A single glutamate, held between an arginine and a lysine of the binder, marked the site on the target, a RidA family protein from Actinomycetota. It lay on a helix that formed most of the surface facing the binder, a nanobody. All structures and binding outcomes described here were computed predictions, and none was measured.

Target sequence: MTERPYSLFRKIDNFVVTSGALGLDPDQYGAKLVEGGVLEQLSAALRNAEGILMEAGLTRKNVFKANMYLTSLDELTSCNELWLKFFEDPRPVRTTVAVLELPRKALVEIELWAHINTPG

Starting nanobody, numbered sequentially rather than by an antibody scheme: EVQLVESGGGLVQTGDSLRLSCAASGSTGSINFAAWFRQAPGKQRELVARVFVGYPTKYADFAKVRFTISRDTAKQTVYLQMSSLRPEDTAVYYCAVIIGLDGYWGQGTQVTVSS

Folding the sequences together gives this model.
Amino acid sequence: MTERPYSLFRKIDNFVVTSGALGLDPDQYGAKLVEGGVLEQLSAALRNAEGILMEAGLTRKNVFKANMYLTSLDELTSCNELWLKFFEDPRPVRTTVAVLELPRKALVEIELWAHINTPG
Amino acid sequence: EVQLVESGGGLVQTGDSLRLSCAASGSTGSINFAAWFRQAPGKQRELVARVFVGYPTKYADFAKVRFTISRDTAKQTVYLQMSSLRPEDTAVYYCAVIIGLDGYWGQGTQVTVSS
């Protein structure tokens, strides 16, 4: 068993906040990042983040705030195209920043905030 | 189109066992997340158990000893084996899965445990 220094999510009152999700490959037991670049990692990170939400009984439709951490903004336009396919209206508000480094040398990390009664 | 169909519910007596099934038809992707939830009348839906590839299997406290979640990837089916059932286990049980990038919820199956 692997001990983690943090929860996958916390539910306080009607809010759910996810742990940061990386583009880890579920087929390799989450041991490695998926192959490819930031778009492949973003796709996997969003899938992993939704798994965390579904464990809490929610879906992407409950998300009202997202933080997207990138190691470079060079491909932000392409990331936005993928983002628009994942989140339909009303979309969460989003903060996007470039950071020096992410765990596992990941290219992207996603943090989601959701509310139990948020209409999709 | 992916459809989830839960089955295996019904009316049983205290102490009985049941096996719930959740079959995902119309899908060819891997099931990366699978969970069972339950909702009793007047209560919020609550997690029973989940399998999340890359993470340890998780059970609610009431389920840790008595219930077992499993997957049969070849059949695209998720199971919940329930043992030593009690009246407080009476609820509608819902299956949830993620296949590819999309999450799906089943329609629910009723489990009623009589005294």

In the starting model, that glutamate, Glu55, formed salt bridges with binder Arg50 and Lys58. Binder Phe33 and Phe52 lay along the same helix, while CDR3 reached target Arg47, Glu50, Met54 and Arg60.

## Round 1: Ile98 to Phe

Against the running best, then the starting design, Ile98 to Phe in CDR3 was predicted to give a poorer binder. Isoleucine had rested on target Glu50 and Met54, whereas the variant could not be placed reliably. A rigid ring may have been too bulky against the helix.

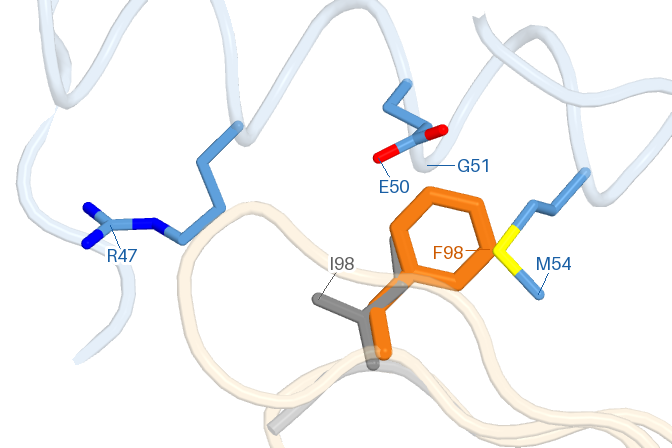
Ile98 to Phe, overlaid on the earlier pose, with the old side chain gray, the new one orange, and target Arg47, Glu50, Gly51 and Met54 blue. Only one of the repeated predictions is pictured each time, with dashes for its possible hydrogen bonds; the text follows the consensus of the predictions, so the two can differ.

## Round 2: Gly100 to Leu

When Gly100 to Leu was introduced into CDR3, predicted binding declined. Glycine had only grazed target Arg47, and the variant's position on the target was uncertain. The loop may have needed glycine's backbone freedom, though the contacts did not establish this.

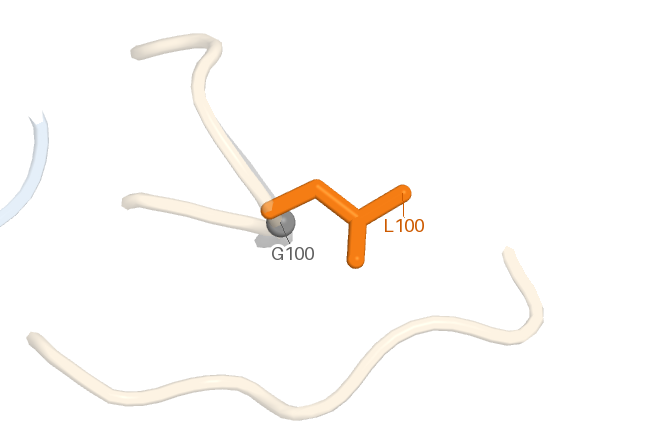
Gly100 to Leu, with no target residue near enough to be drawn.

## Round 3: Asn32 to His

Asn32 to His in CDR1 was predicted to benefit binding and was carried forward. Asparagine had touched Pro26 in a target loop, while histidine lay against Arg47 on the helix. Aromatic rings can stack on arginine's flat guanidinium group, which may explain the gain.

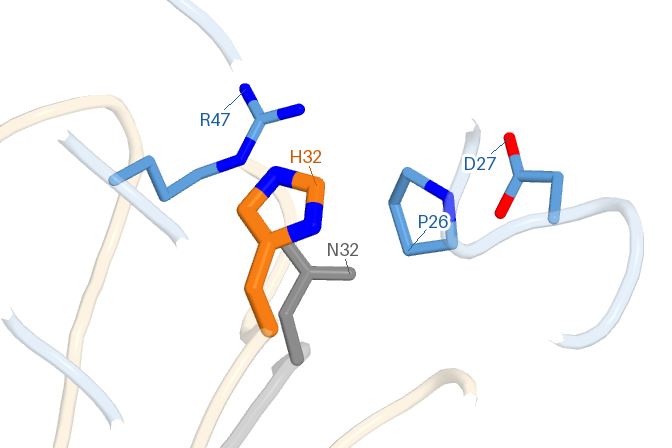
Asn32 to His, with target Pro26, Asp27 and Arg47.

## Round 4: His32 to Glu

Between His32 to Glu and the running best, the predicted advantage lay heavily with the running best. Histidine's contact with target Arg47 gave way to no dependable arrangement. A charge complementary to arginine was apparently no substitute for the ring.

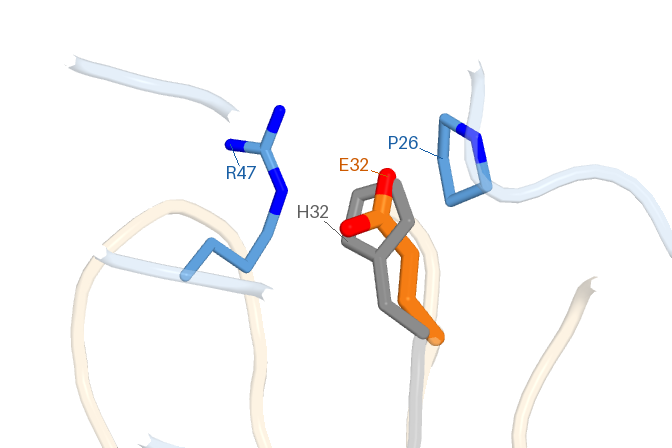
His32 to Glu, with target Pro26 and Arg47.

## Round 5: Tyr55 to Met

Tyr55 to Met in CDR2 was predicted to leave the nanobody a poorer binder. Tyrosine had covered target Arg4 and Leu8, but methionine reached only Leu8. The flexible chain probably offered less packing surface than the broad ring.

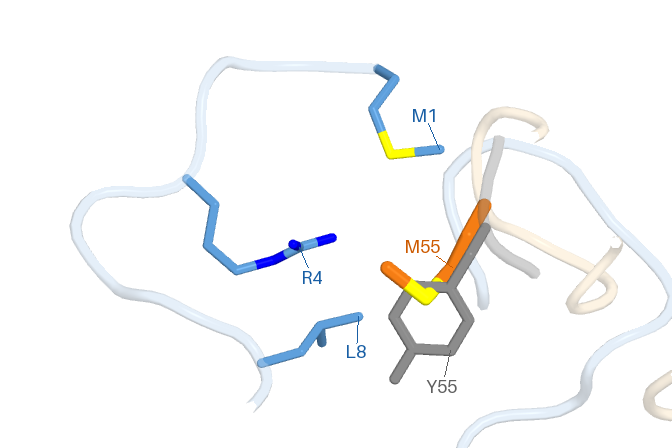
Tyr55 to Met, with target Met1, Arg4 and Leu8.

## Round 6: Ile98 to Trp

With Ile98 to Trp, modelled binding fell sharply. The fit against target Glu50 and Met54 was not replaced by any trustworthy placement. As with phenylalanine, the result suggested too little room for an aromatic side chain.

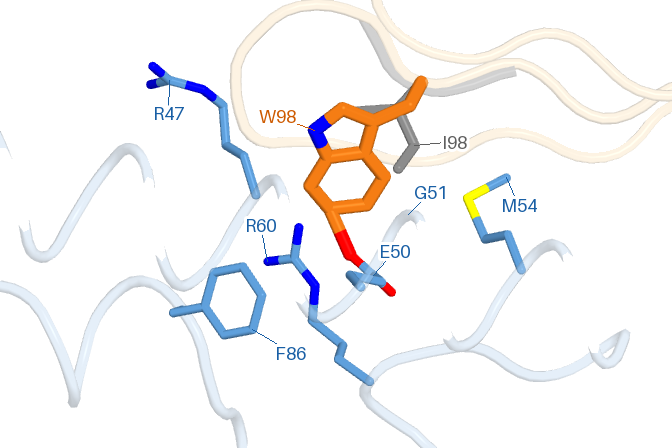
Ile98 to Trp, with target Arg47, Glu50, Gly51, Met54, Arg60 and Phe86.

## Round 7: Gly54 to Lys

Gly54 to Lys in CDR2 was predicted to be strongly detrimental. Glycine had brushed target Pro26 and Tyr29, and the variant found no well-defined position. Lysine may have crowded that target loop or strained the CDR2 backbone.

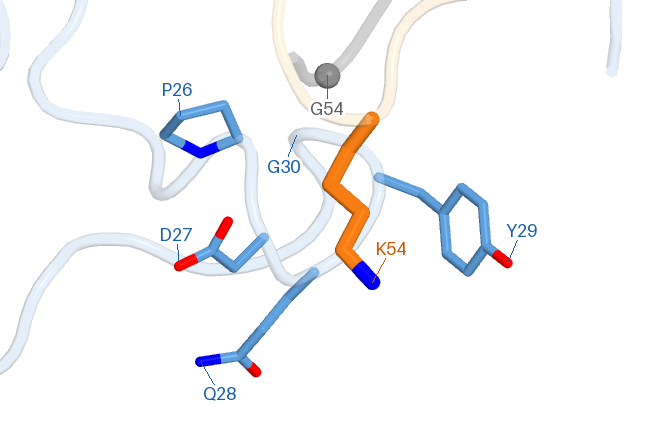
Gly54 to Lys, beside the target segment from Pro26 to Gly30.

## Round 8: Pro56 to His

Pro56 to His in CDR2 tied with the running best in predicted binding and was not retained. Proline had made no consistent contact, whereas histidine touched target Met1 and hydrogen-bonded to its backbone. Chain ends are often mobile, so these contacts may have been worth little.

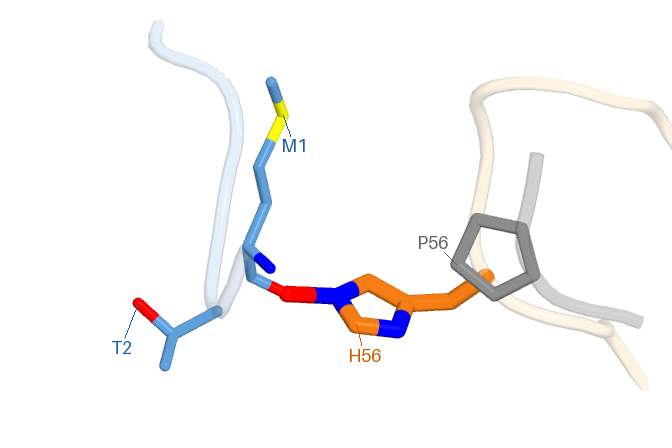
Pro56 to His, with target Met1 and Thr2.

## Round 9: His32 to Asp

Against the running best, His32 to Asp was predicted to give a weaker binder. The ring that had met target Arg47 was gone, and the complex could not be modelled with assurance. Like glutamate, aspartate seemed unable to stand in for it.

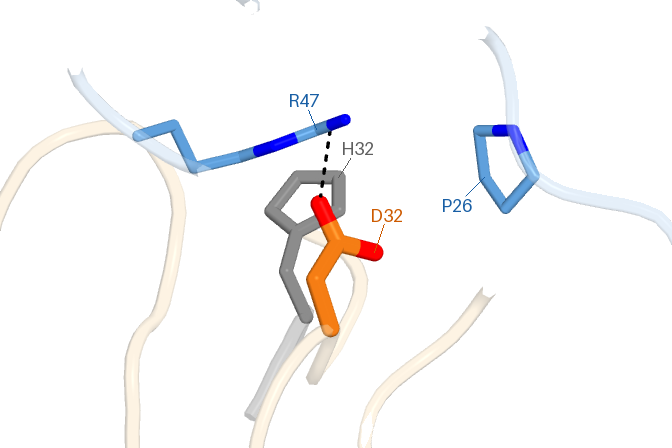
His32 to Asp, with target Pro26 and Arg47.

## Round 10: Gly103 to Ser

When Gly103 to Ser was introduced into CDR3, predicted binding improved, and the replacement joined His32 in the running best. Glycine had scarcely reached target Glu50, Met54 and Arg60. Serine hydrogen-bonded to Glu50 and nestled against Met54. Elsewhere, binder His32 gained a hydrogen bond to target Arg47, while binder Asp102 lost its salt bridge to target Arg60. The new contacts along the helix apparently outweighed that loss.

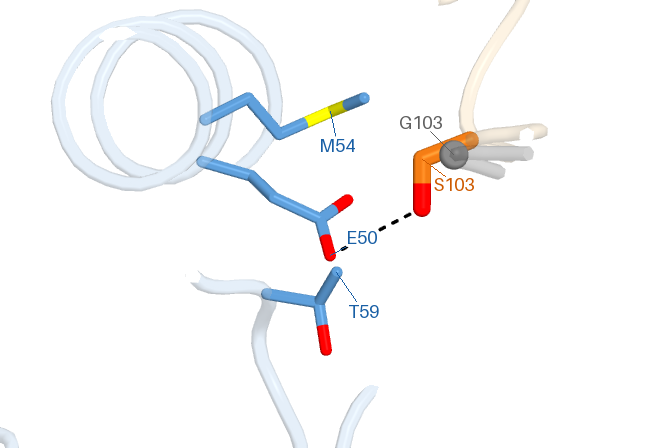
Gly103 to Ser, with target Glu50, Met54 and Thr59.

## Round 11: Val53 to Leu

Val53 to Leu in CDR2 was predicted to be beneficial and was kept alongside His32 and Ser103. Both side chains leaned on target Pro26, and binder Phe37 lost contact with target Glu55. The longer leucine may have fitted the nonpolar proline ring better, but the contacts alone did not explain the gain.

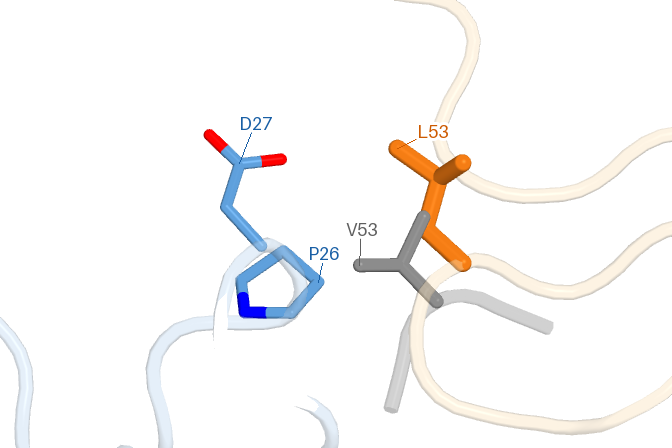
Val53 to Leu, with target Pro26 and Asp27.

## Round 12: Ser103 to Gly

Set against the running best, Ser103 to Gly was at a predicted disadvantage. The reversion removed the hydrogen bond to target Glu50 and left only faint contact with it and Met54. Binder Phe37 regained target Glu55, and binder Asp102 again bridged to target Arg60. These recoveries did not compensate, which supported the value of serine.

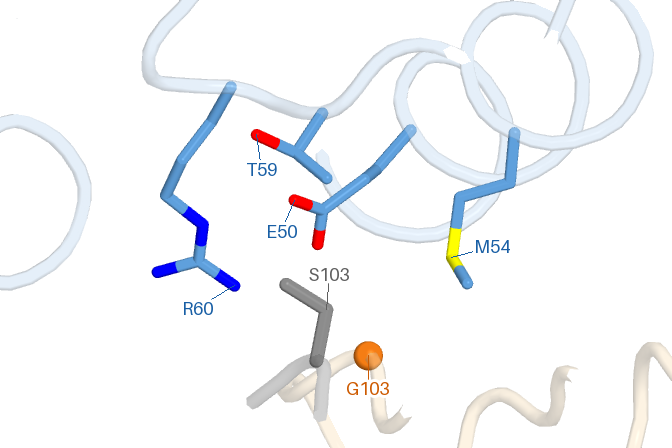
Ser103 to Gly, with target Glu50, Met54, Thr59 and Arg60.

## Round 13: His32 to Asp

His32 to Asp, now in a design carrying Leu53 and Ser103, was predicted to give a far poorer binder. Histidine had both lain against target Arg47 and hydrogen-bonded to it. Aspartate kept contact and even formed a salt bridge with that arginine. The ion pair may have failed to repay the loss of the ring and the cost of stripping water from a carboxylate.

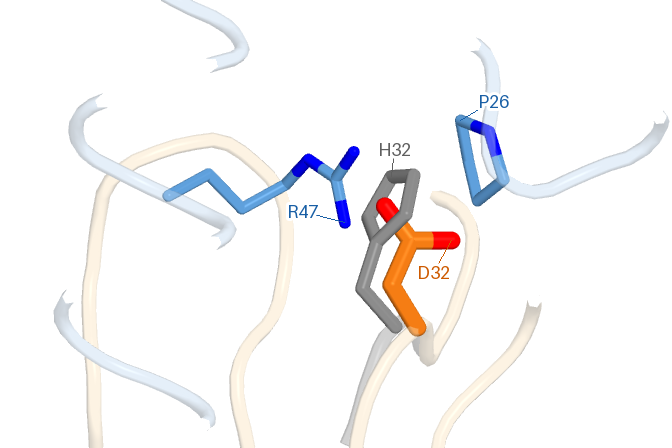
His32 to Asp, beside target Pro26 and Arg47.

## Round 14: His32 to Tyr

With His32 to Tyr, predicted binding held steady, and histidine stayed. Tyrosine gave up the hydrogen bond to target Arg47, made one to Asn48, and spread across Pro26, Arg47 and Asn48. The tie suggested that a ring beside the arginine mattered more than any particular hydrogen bond.

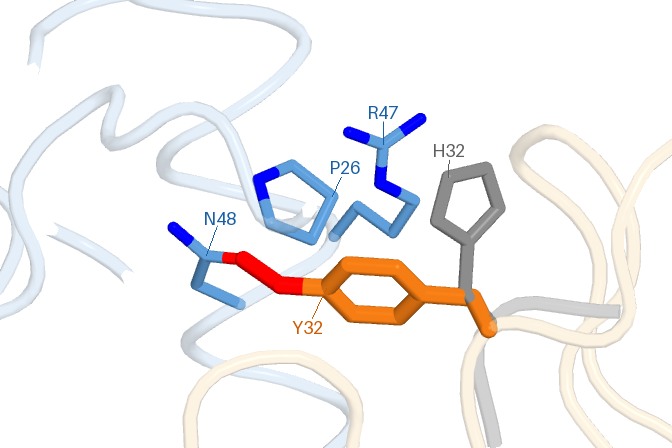
His32 to Tyr, with target Pro26, Arg47 and Asn48.

## Round 15: Arg50 to Ala

Arg50 to Ala in CDR2 was predicted to be severely detrimental. Arginine had lain along target Glu55 and paired with its charge, whereas alanine hardly reached it. Binder Lys58 also lost its salt bridge to Glu55, and binder His32 and Ser103 lost their hydrogen bonds to target Arg47 and Glu50. In exchange, His32 met target Pro26 and binder Asp102 bridged to target Arg60. Such widespread changes suggested that the arginine helped to position the nanobody on the helix.

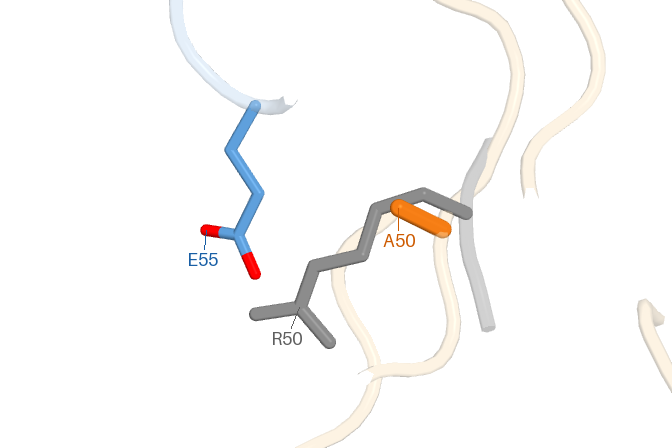
Arg50 to Ala, with target Glu55.

## Round 16: Ser103 to Trp

Comparing Ser103 to Trp with the running best gave a large predicted advantage to the latter. Serine had fitted against target Met54 while bonding to Glu50, but no credible placement emerged for the variant. Tryptophan lacked the hydroxyl and probably overfilled the space.

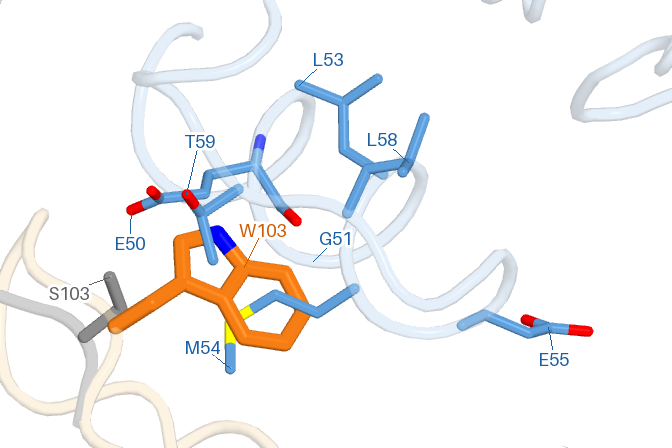
Ser103 to Trp, overlaid on the earlier pose, with target residues including Glu50, Met54, Glu55 and Thr59.

## Round 17: Arg50 to Asn

Arg50 to Asn was predicted to leave a poorer binder than the running best. The salt bridge to target Glu55 disappeared and only marginal contact remained, although binder Leu101 gained a contact with target Leu82. Like alanine, asparagine presumably lacked the necessary reach and charge. Its smaller penalty was consistent with the other polar contacts surviving.

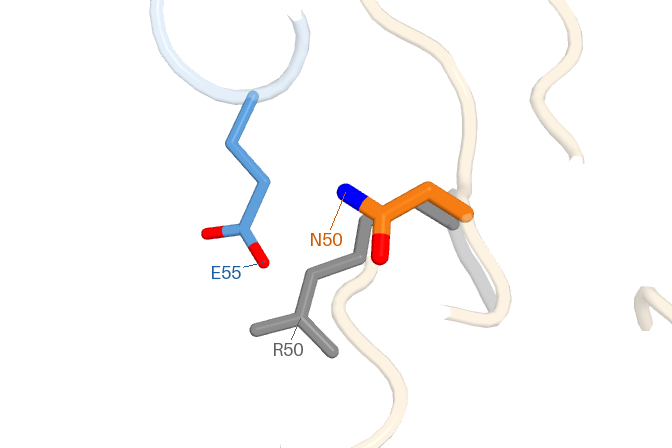
Arg50 to Asn, with target Glu55.

## The resulting design

The best design combined Asn32 to His, Val53 to Leu and Gly103 to Ser. It was predicted to bind far better than the start, with moderate confidence in the modelled interface.

Final sequence: EVQLVESGGGLVQTGDSLRLSCAASGSTGSIHFAAWFRQAPGKQRELVARVFLGYPTKYADFAKVRFTISRDTAKQTVYLQMSSLRPEDTAVYYCAVIIGLDSYWGQGTQVTVSS

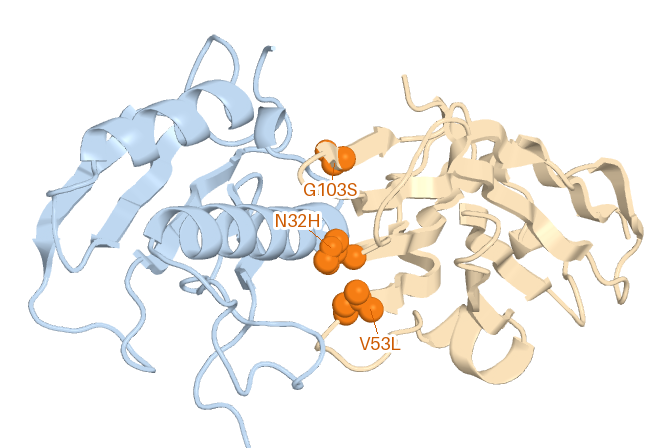
The final complex, with the target pale blue, the binder pale orange, and the changed side chains His32, Leu53 and Ser103 as orange spheres.

The predictions favored a binder that followed the target helix from Arg47 to Glu55. This meant a long, positive side chain at binder position 50 to engage target Glu55 alongside binder Lys58, and a histidine or tyrosine ring at position 32 beside target Arg47. Facing target Glu50 and Met54, they favored isoleucine at binder position 98 and a small hydrogen-bonding serine at 103. Toward the target loops, leucine at 53 suited Pro26 and tyrosine at 55 suited the region around Leu8. Binder Phe33, Phe37, Phe52, Leu101 and Trp105 supplied further packing, though, like Lys58, they were never varied.

The predictions disfavored acidic residues at binder position 32, short neutral ones at 50, aromatic bulk at 98 or 103, and the larger side chains tried in place of Gly54 and Gly100. An added salt bridge or hydrogen bond was not in itself enough to improve predicted binding.